The binder, an antibody Fv, covered a helical face and the neighbouring loops of a DUF721 domain-containing protein from Actinomycetota. This surface mixed charged side chains with exposed hydrophobic ones. All structures and outcomes described here came from computational prediction, and none was checked by experiment.

Target sequence: MKKQKGPERINIEENSLGINFKKSEQIKNYFNKSSYPWKNDIVTGPLVNNVFIIYVNSKRLQDVIELESLKIINNIEKKLGFSVNSILVQLQNNQQK

Starting design: VH: QVQLLESGAELARPGASVKLSCKASGYTFTSYTMQWVRQRPGQGLEWIGAIYPGSGSTRYSQKFKGKATLTADTSSSTASMQLSSLASEDSAVYYCARYEPFELYWGQGTSVTVSS VL: DIQMTQSPSSLSASLGGKVTITCKANQDIEHYVAWYQHKPGKGPRLLIYYARLLESGISSRFSGSGSGRDYSFSISNLEPEDAATYYCLQYLSSRLTFGGGTKLEIK

Predicted complex (target, then binder):
């Protein structure tokens, strides 16, 4: 008889859109406790199909996070014990005119 | 466009206090820290401290703890710094600056002269 | 607090030349250093951020490099408008610190 391995546990933590709410909250808390000088200049989004979304209001910050994305992913995996495929940094235009 | 309008020049006697203001416009005041920096004549830039207007959270250089007090009024988009127990070494130009990673957007500066 | 030791404190150079200014931190600051130009009567102007990234609208005559504790900033093909005081700023910590500044004069 074949043993069912872990896929059902993984599916329990995700909705039908591929959002992993538990891992999303863990990554949010990781950034809140981090020493990144920009940790308060971002809004963390969800982990969707292992892509973590970060929202920023600054092109400079978008560029720096994208440049550091592999390092950030390695730090997340080391600290939290699960993989992240990539970080998607989305620039939000909150300019007042 | 980001604009920081600082209050006018101050002349004070030793031991007095002054309150400098910095009125912000052209951005969401509560979303960015406001930094305070001074420059004494012939000297470099010295960081005094910062305030996050959204929460009122402050940080101070160790040198300026007890000297400077930072506040923010979100209804008027105005950050303020009170300097207490003024001495001659406090004569300087004082700047407010909005921090946006990784740039400071500076006001025009406020001159404070402490005459003994 | 993070200390930034900037050198030299002043220098004089000829038009068309090149100058290099250094900042040394008392700890690893992970490229979180910016370089500013400050002219009398104006607020400081950002030139370089994240040690080596050129700010939008700034001439490529300005450059930055370095890692760990040791950072450098250079101006090539010096122009009269480059006469100013230059500062490094660390922003790894929210308790910002400036280098002591370098006053550049153009002969």
């Amino acid at each position: 008889m074949k043993k069912q391995k872990g896929p059902e546990r993984i599916n329990i933590e995700e909705n039908s859109l591929g959002i992993n709410f538990k891992k999303s909250e863990q990554i949010k808390n990781y950034f809140n406790k981090s020493s990144y000088p920009w940790k308060n200049d971002i809004v963390t989004g969800p982990l969707v199909n292992n892509v973590f979304i970060i929202y920023v209001n600054s092109k400079r910050l978008q560029d720096v996070i994208e440049l550091e994305s592999l390092k950030i992913i390695n730090n997340i995996e080391k600290k939290l014990g699960f993989s992240v495929n990539s970080i998607l940094v989305q620039l939000q235009n909150n300019q007042q005119k | 466009q980001v604009q920081l309008l600082e209050s006018g020049a101050e002349l004070a006697r030793p031991g007095a206090s002054v309150k400098l203001s910095c009125k912000a416009s052209g951005y969401t005041f509560t979303s960015y820290t406001m930094q305070w920096v001074r420059q004494r004549p012939g000297q470099g830039l010295e960081w005094i401290g910062a305030i996050y207007p959204g929460s009122g959270s402050t940080r101070y250089s160790q040198k300026f703890k007890g000297k400077a007090t930072l506040t923010a009024d979100t209804s008027s988009s105005t950050a303020s710094m009170q300097l207490s127990s003024l001495a001659s070494e406090d004569s300087a130009v004082y700047y407010c600056a909005r921090y946006e990673p990784f740039e400071l957007y500076w006001g025009q500066g406020t001159s404070v002269t402490v005459s003994s | 607090d993070i200390q930034m030791t900037q050198s030299p404190s002043s220098l004089s150079a000829s038009l068309g030349g090149k100058v290099t200014i250094t900042c040394k931190a008392n700890q690893d600051i992970e490229h979180y250093v910016a370089w500013y130009q400050h002219k009398p009567g104006k607020g400081p102007r950002l030139l370089i951020y994240y040690a080596r990234l050129l700010e939008s609208g700034i001439s490529s005559r300005f450059s930055g490099s370095g890692s760990g504790r040791d950072y450098s900033f250079s101006i090539s093909n010096l122009e009269p408008e480059d006469a100013a005081t230059y500062y490094c700023l660390q922003y790894l910590s929210s308790r910002l610190t400036f280098g002591g500044g370098t006053k550049l004069e153009i002969k």

Residues were numbered sequentially along each chain, not by an antibody numbering scheme. In the starting model, CDR-H3 lay against target D41, S58, R60, L61 and V64, while the light chain covered target P37, W38, R60, V64, L67 and E68. Each trial made one mutation in the baseline, the best design up to that point, and was compared with it.

Trial 1 made light-chain S94D in CDR-L3, where the serine had no stable contact with the target. The mutant scored above the starting design and became the baseline. The aspartate made no lasting contact either, so the interface did not explain the gain. An effect of the added negative charge on the loop or its surroundings was possible but not demonstrated.

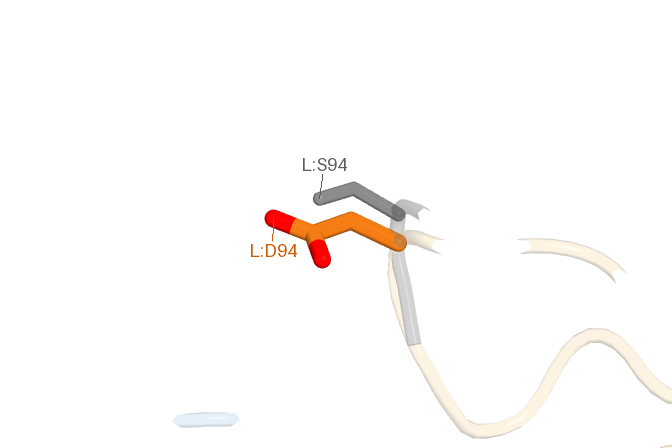
Light-chain S94D, with no target residue near enough to draw; in the close-ups, the old side chain is gray, the new one orange and target residues blue. Only one of the repeated predictions is pictured each time, with dashes for its possible hydrogen bonds; the discussion ignores those that don't recur across predictions.

Trial 2 introduced light-chain R52L in CDR-L2, replacing an arginine that only grazed target L67. This design scored far below the baseline and was dropped. The leucine formed no persistent contact, and light-chain Y32 lost its hydrogen bond to target E68. The arginine may have helped indirectly, by supporting the local loop arrangement or by placing positive charge near an acidic part of the target.

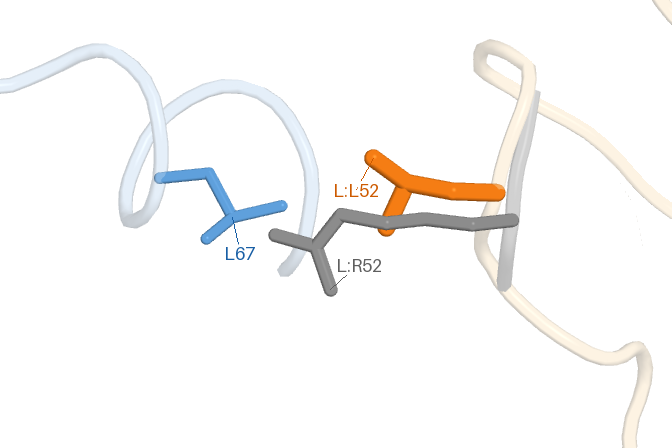
Light-chain R52L, shown with target L67.

Trial 3 tested light-chain Y49Q, at a framework position just before CDR-L2. The tyrosine rested against target R60 and V64 and hydrogen-bonded to target D63. With glutamine, the design fell far below the baseline, and the tyrosine was kept. The mutant could not be placed reliably on the target, so its contacts were unknown. Glutamine can form hydrogen bonds, but it probably could not replace a broad ring that covered arginine and valine while holding a hydroxyl out to the aspartate.

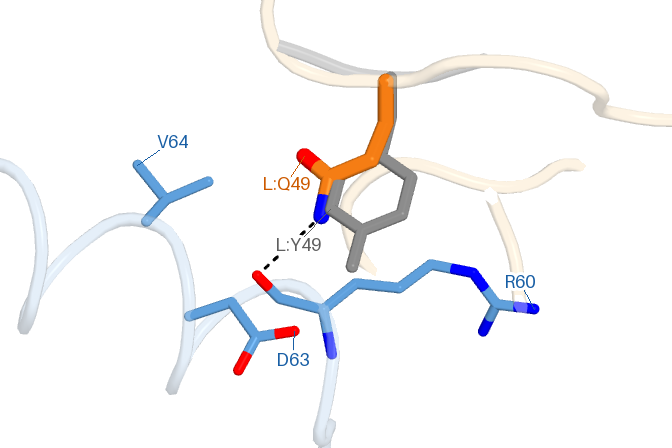
Light-chain Y49Q, shown with target R60, D63 and V64.

In trial 4, light-chain Y91S replaced a CDR-L3 tyrosine that made only marginal contact with target P37. The smaller residue scored above the baseline and was carried forward with S94D. Serine was just as marginal against P37, and heavy-chain F102 lost its contact with target L61. These contacts offered no explanation for the improvement, although removing a bulky ring may have given the neighbouring loops more room to settle.

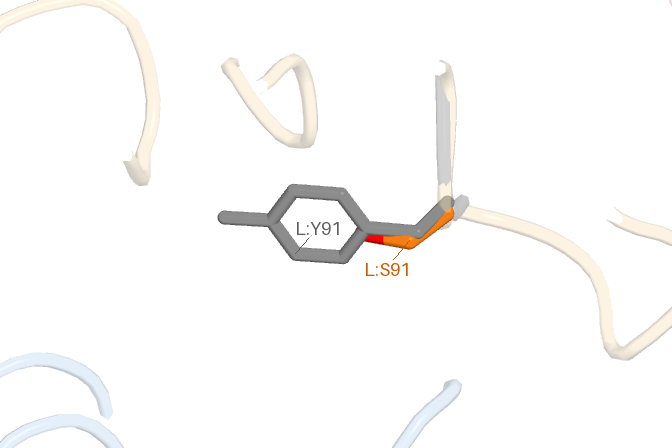
Light-chain Y91S, with no target residue close enough to be drawn.

Trial 5 made light-chain L96W, also in CDR-L3, at a leucine that did not consistently reach the target. The result ranked above the baseline, and the mutation was retained alongside S94D and Y91S. Tryptophan also stayed clear of the target, but the contacts around it changed. Heavy-chain E100 and P101 gained backbone hydrogen bonds to target R60, and P101 gained contact with target L61. Meanwhile, heavy-chain E103 lost its salt bridge and close contact with R60, and light-chain L46 also lost contact with that arginine. Because this part of CDR-L3 usually lies between the two variable domains, the larger ring may have repositioned CDR-H3 so that its backbone met R60.

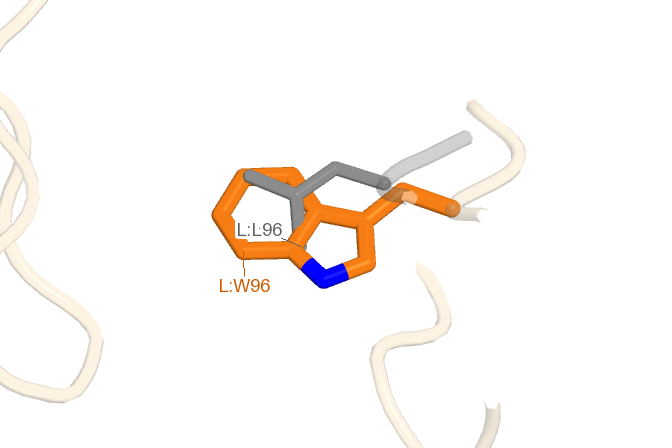
Light-chain L96W, with no target residue within drawing range.

Trial 6 examined light-chain E55W in CDR-L2, where the glutamate formed a salt bridge with target R60. The variant scored below the baseline and was not kept. Tryptophan lay against R60, as aromatic rings often do with arginine, but this apparently did not make up for the lost charge pairing.

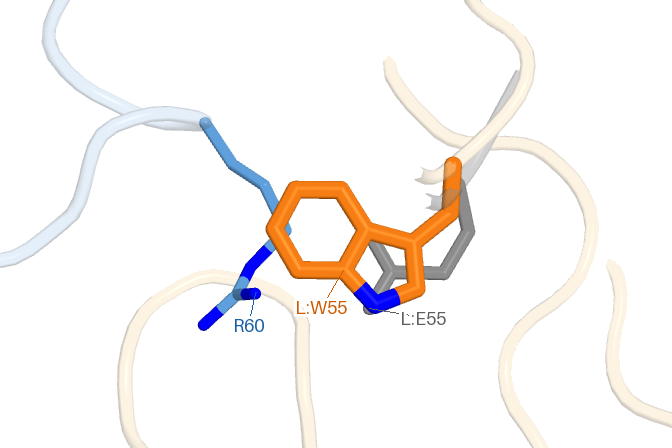
Light-chain E55W, shown with target R60.

Trial 7 replaced the same glutamate, the salt-bridge partner of target R60, through light-chain E55Y. This mutant came out far below the baseline, which was left unchanged. The tyrosine found no stable contact, and the binder shifted on the target. Heavy-chain Y52 lost contact with target N40, heavy-chain F102 lost contact with R60, and light-chain Y32 lost its hydrogen bond to target E68. Both aromatic replacements had removed the negative charge, which suggested that the salt bridge helped hold the binder in position. Tryptophan may have fared less badly because it still touched R60.

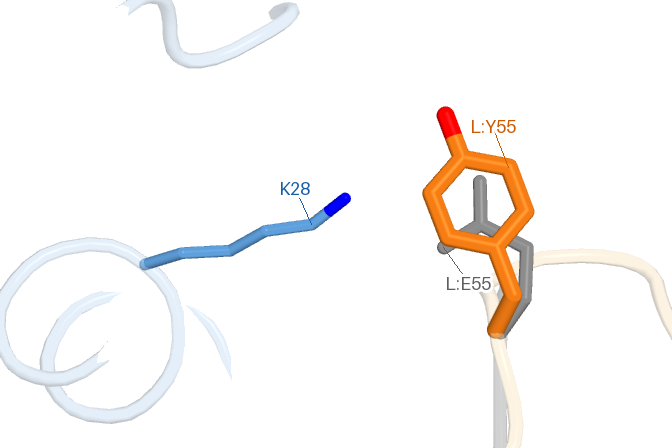
Light-chain E55Y, shown with target K28 and with the old binder superimposed on the new pose.

Trial 8 made heavy-chain F102Y in CDR-H3, where the phenylalanine sat against target R60 and V64. The design scored about level with the baseline and was not adopted. Tyrosine kept both contacts, and heavy-chain Y32 gained one with target N57. The ring common to both residues probably did the useful work, with the added hydroxyl tolerated but bringing no clear benefit.

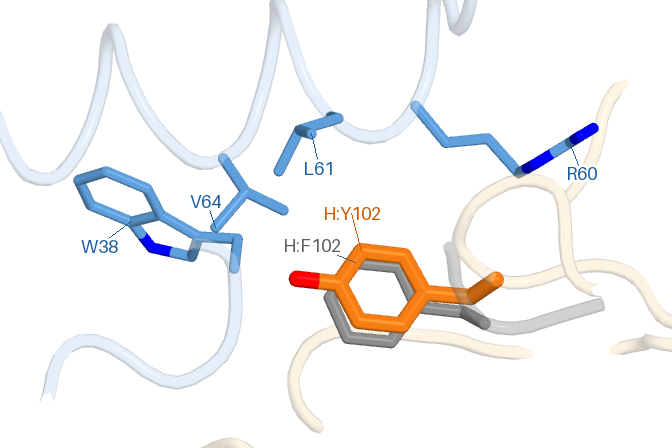
Heavy-chain F102Y, shown with target W38, R60, L61 and V64.

Trial 9 tested heavy-chain E103Q, at a CDR-H3 glutamate that by then only brushed target R60. There was essentially no change in score, and the glutamate stayed. Glutamine made fuller contact with R60. Since the salt bridge from this position had already disappeared with light-chain L96W, removing the charge probably cost little, in contrast to the mutations at light-chain E55.

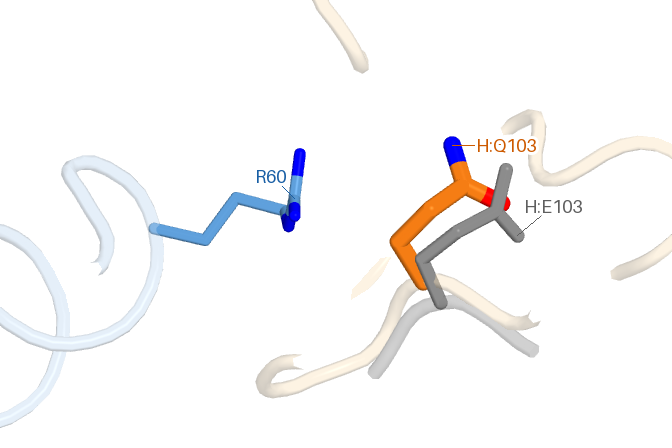
Heavy-chain E103Q, shown with target R60.

Trial 10 introduced light-chain Y32R in CDR-L1. The tyrosine contacted target P37, W38, V64 and E68 and formed hydrogen bonds with W38 and E68. Arginine placed the design far below the baseline and was rejected. It kept the contact with P37 and formed a salt bridge with E68, but no longer engaged W38 or V64. The new charge pair was apparently a poor exchange for a ring that bridged the target's loop and helix.

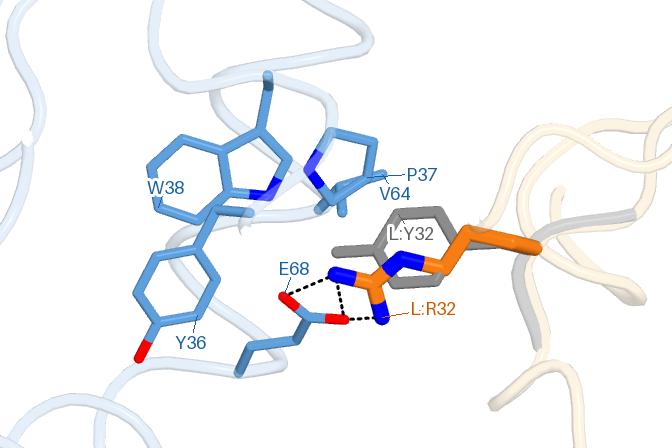
Light-chain Y32R, shown with target Y36, P37, W38, V64 and E68.

In trial 11, heavy-chain E100Y altered a CDR-H3 residue that engaged target R60 through a backbone hydrogen bond. The mutant was roughly tied with the baseline and was not carried forward. Tyrosine preserved that bond, lay against target N57 and S58, and hydrogen-bonded to the backbone of N57. Light-chain E55 also gained closer contact with R60. The retained backbone interaction probably explained the tolerance, but it was unclear why the added contacts brought no advantage.

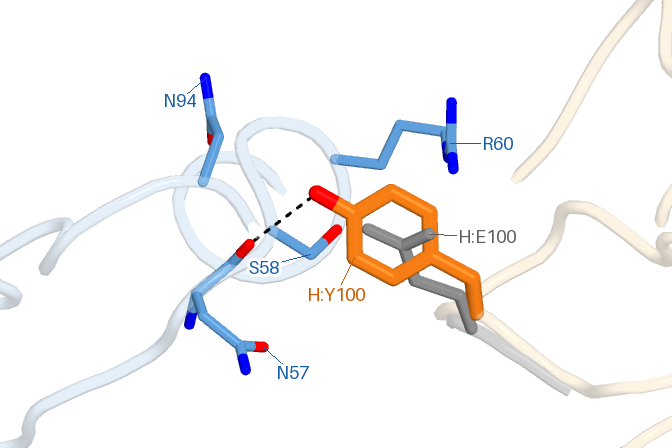
Heavy-chain E100Y, shown with target N57, S58, R60 and N94.

Trial 12 made light-chain Y32K, at the tyrosine that spanned target P37, W38, V64 and E68. The lysine variant scored far below the baseline and was discarded. No reliable arrangement of the complex was predicted for it. As with arginine, a flexible, positively charged side chain seemed unable to stand in for the ring, even with an acidic target residue nearby.

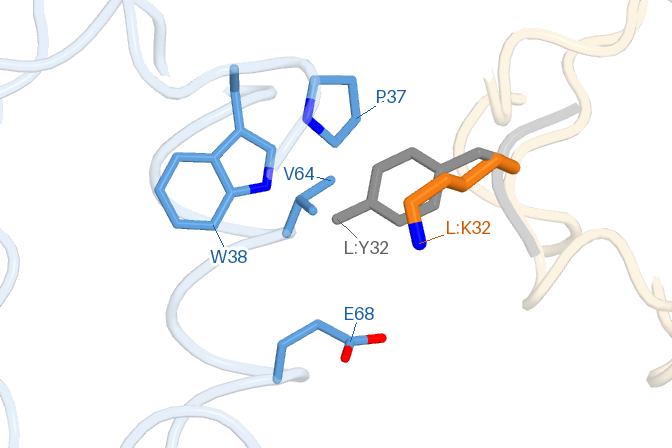
Light-chain Y32K, shown with target P37, W38, V64 and E68.

Trial 13 tested light-chain Y32A, removing the ring that met those same target residues and the hydroxyl it carried. This design also landed far below the baseline, so the tyrosine remained. Alanine touched only target P37. Heavy-chain E103 and light-chain L46 and E55 gained contact with target R60, without compensating for the loss. Because a small neutral residue fared poorly too, the results at this position pointed to the loss of tyrosine's own interactions rather than simply to an unwelcome positive charge.

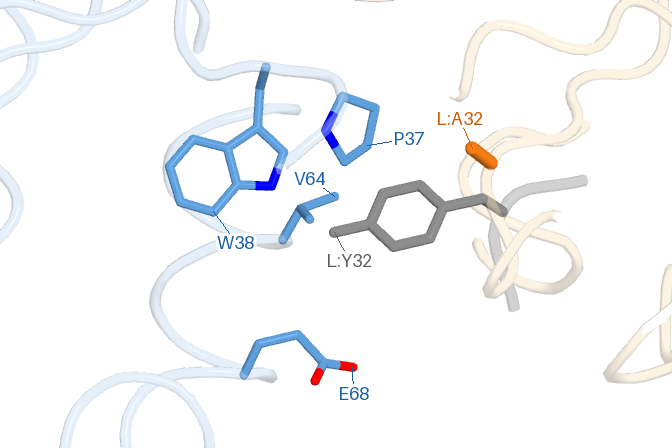
Light-chain Y32A, shown with target P37, W38, V64 and E68.

Trial 14 introduced light-chain Y50L in CDR-L2, where the tyrosine lay along target V64, L67 and E68 and hydrogen-bonded to E68. Leucine scored far below the baseline and was not retained. It contacted V64 alone. Hydrophobic character was apparently insufficient here, as the shorter side chain did not reach L67 and had no hydroxyl for E68.

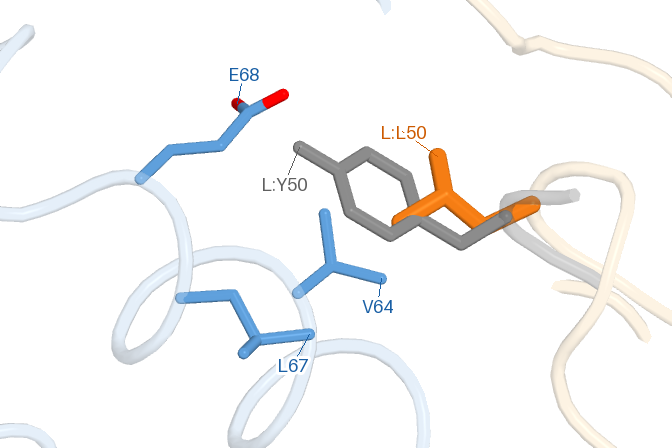
Light-chain Y50L, shown with target V64, L67 and E68.

Trial 15 made light-chain Y50G, deleting the side chain that covered target V64, L67 and E68. The outcome was below the baseline, and the tyrosine was again kept. Glycine made only slight contact with V64, while heavy-chain E103 gained contact with target R60. Both replacements at this position lost the interactions with L67 and E68, the likely common cause of their decline. The contacts did not establish why glycine was less damaging than leucine.

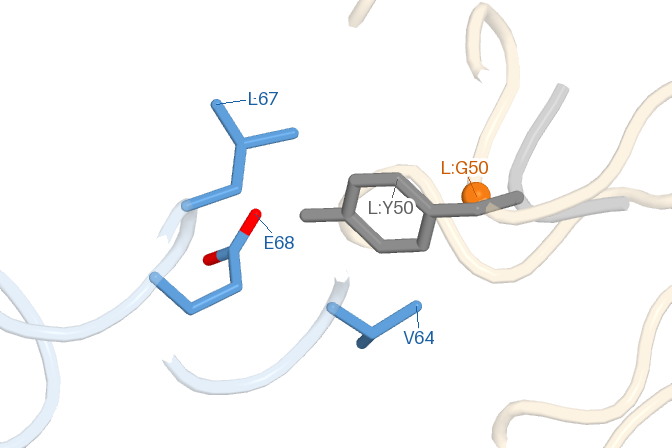
Light-chain Y50G, shown with target V64, L67 and E68.

The best design overall was the one reached in trial 5, carrying light-chain Y91S, S94D and L96W. It scored far above the starting design, and its interface was predicted with confidence.

Final design: VH: QVQLLESGAELARPGASVKLSCKASGYTFTSYTMQWVRQRPGQGLEWIGAIYPGSGSTRYSQKFKGKATLTADTSSSTASMQLSSLASEDSAVYYCARYEPFELYWGQGTSVTVSS VL: DIQMTQSPSSLSASLGGKVTITCKANQDIEHYVAWYQHKPGKGPRLLIYYARLLESGISSRFSGSGSGRDYSFSISNLEPEDAATYYCLQSLSDRWTFGGGTKLEIK

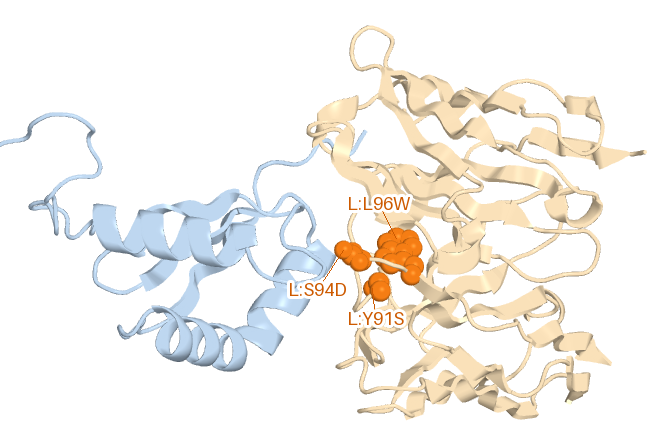
The whole final complex, with the target in pale blue, the binder in pale orange and the side chains that differ from the start as orange spheres.

For this target, the predictions favored a set of light-chain tyrosines that combined ring contacts with hydrogen bonds: Y32 against target P37, W38, V64 and E68, Y49 against target R60, D63 and V64, and Y50 against target V64, L67 and E68. Target R60 was best served by an acidic side chain at light-chain position 55, together with the backbone of heavy-chain positions 100 and 101. Heavy-chain position 102 accepted phenylalanine or tyrosine against R60 and V64, while positions 100 and 103 tolerated loss of their charge. Heavy-chain P101 against target D41, S58 and L61, heavy-chain Y52 against target N40, light-chain L53 against target L67 and a salt bridge from light-chain E30 to target K71 completed the interface, although none of these binder residues was varied.

The models disfavored replacing those light-chain tyrosines, even when a new salt bridge resulted, and they disfavored aromatic residues in place of light-chain E55 and leucine in place of light-chain R52. They favored keeping these residues and adjusting CDR-L3 away from close contact with the target, with serine at light-chain position 91, aspartate at 94 and tryptophan at 96.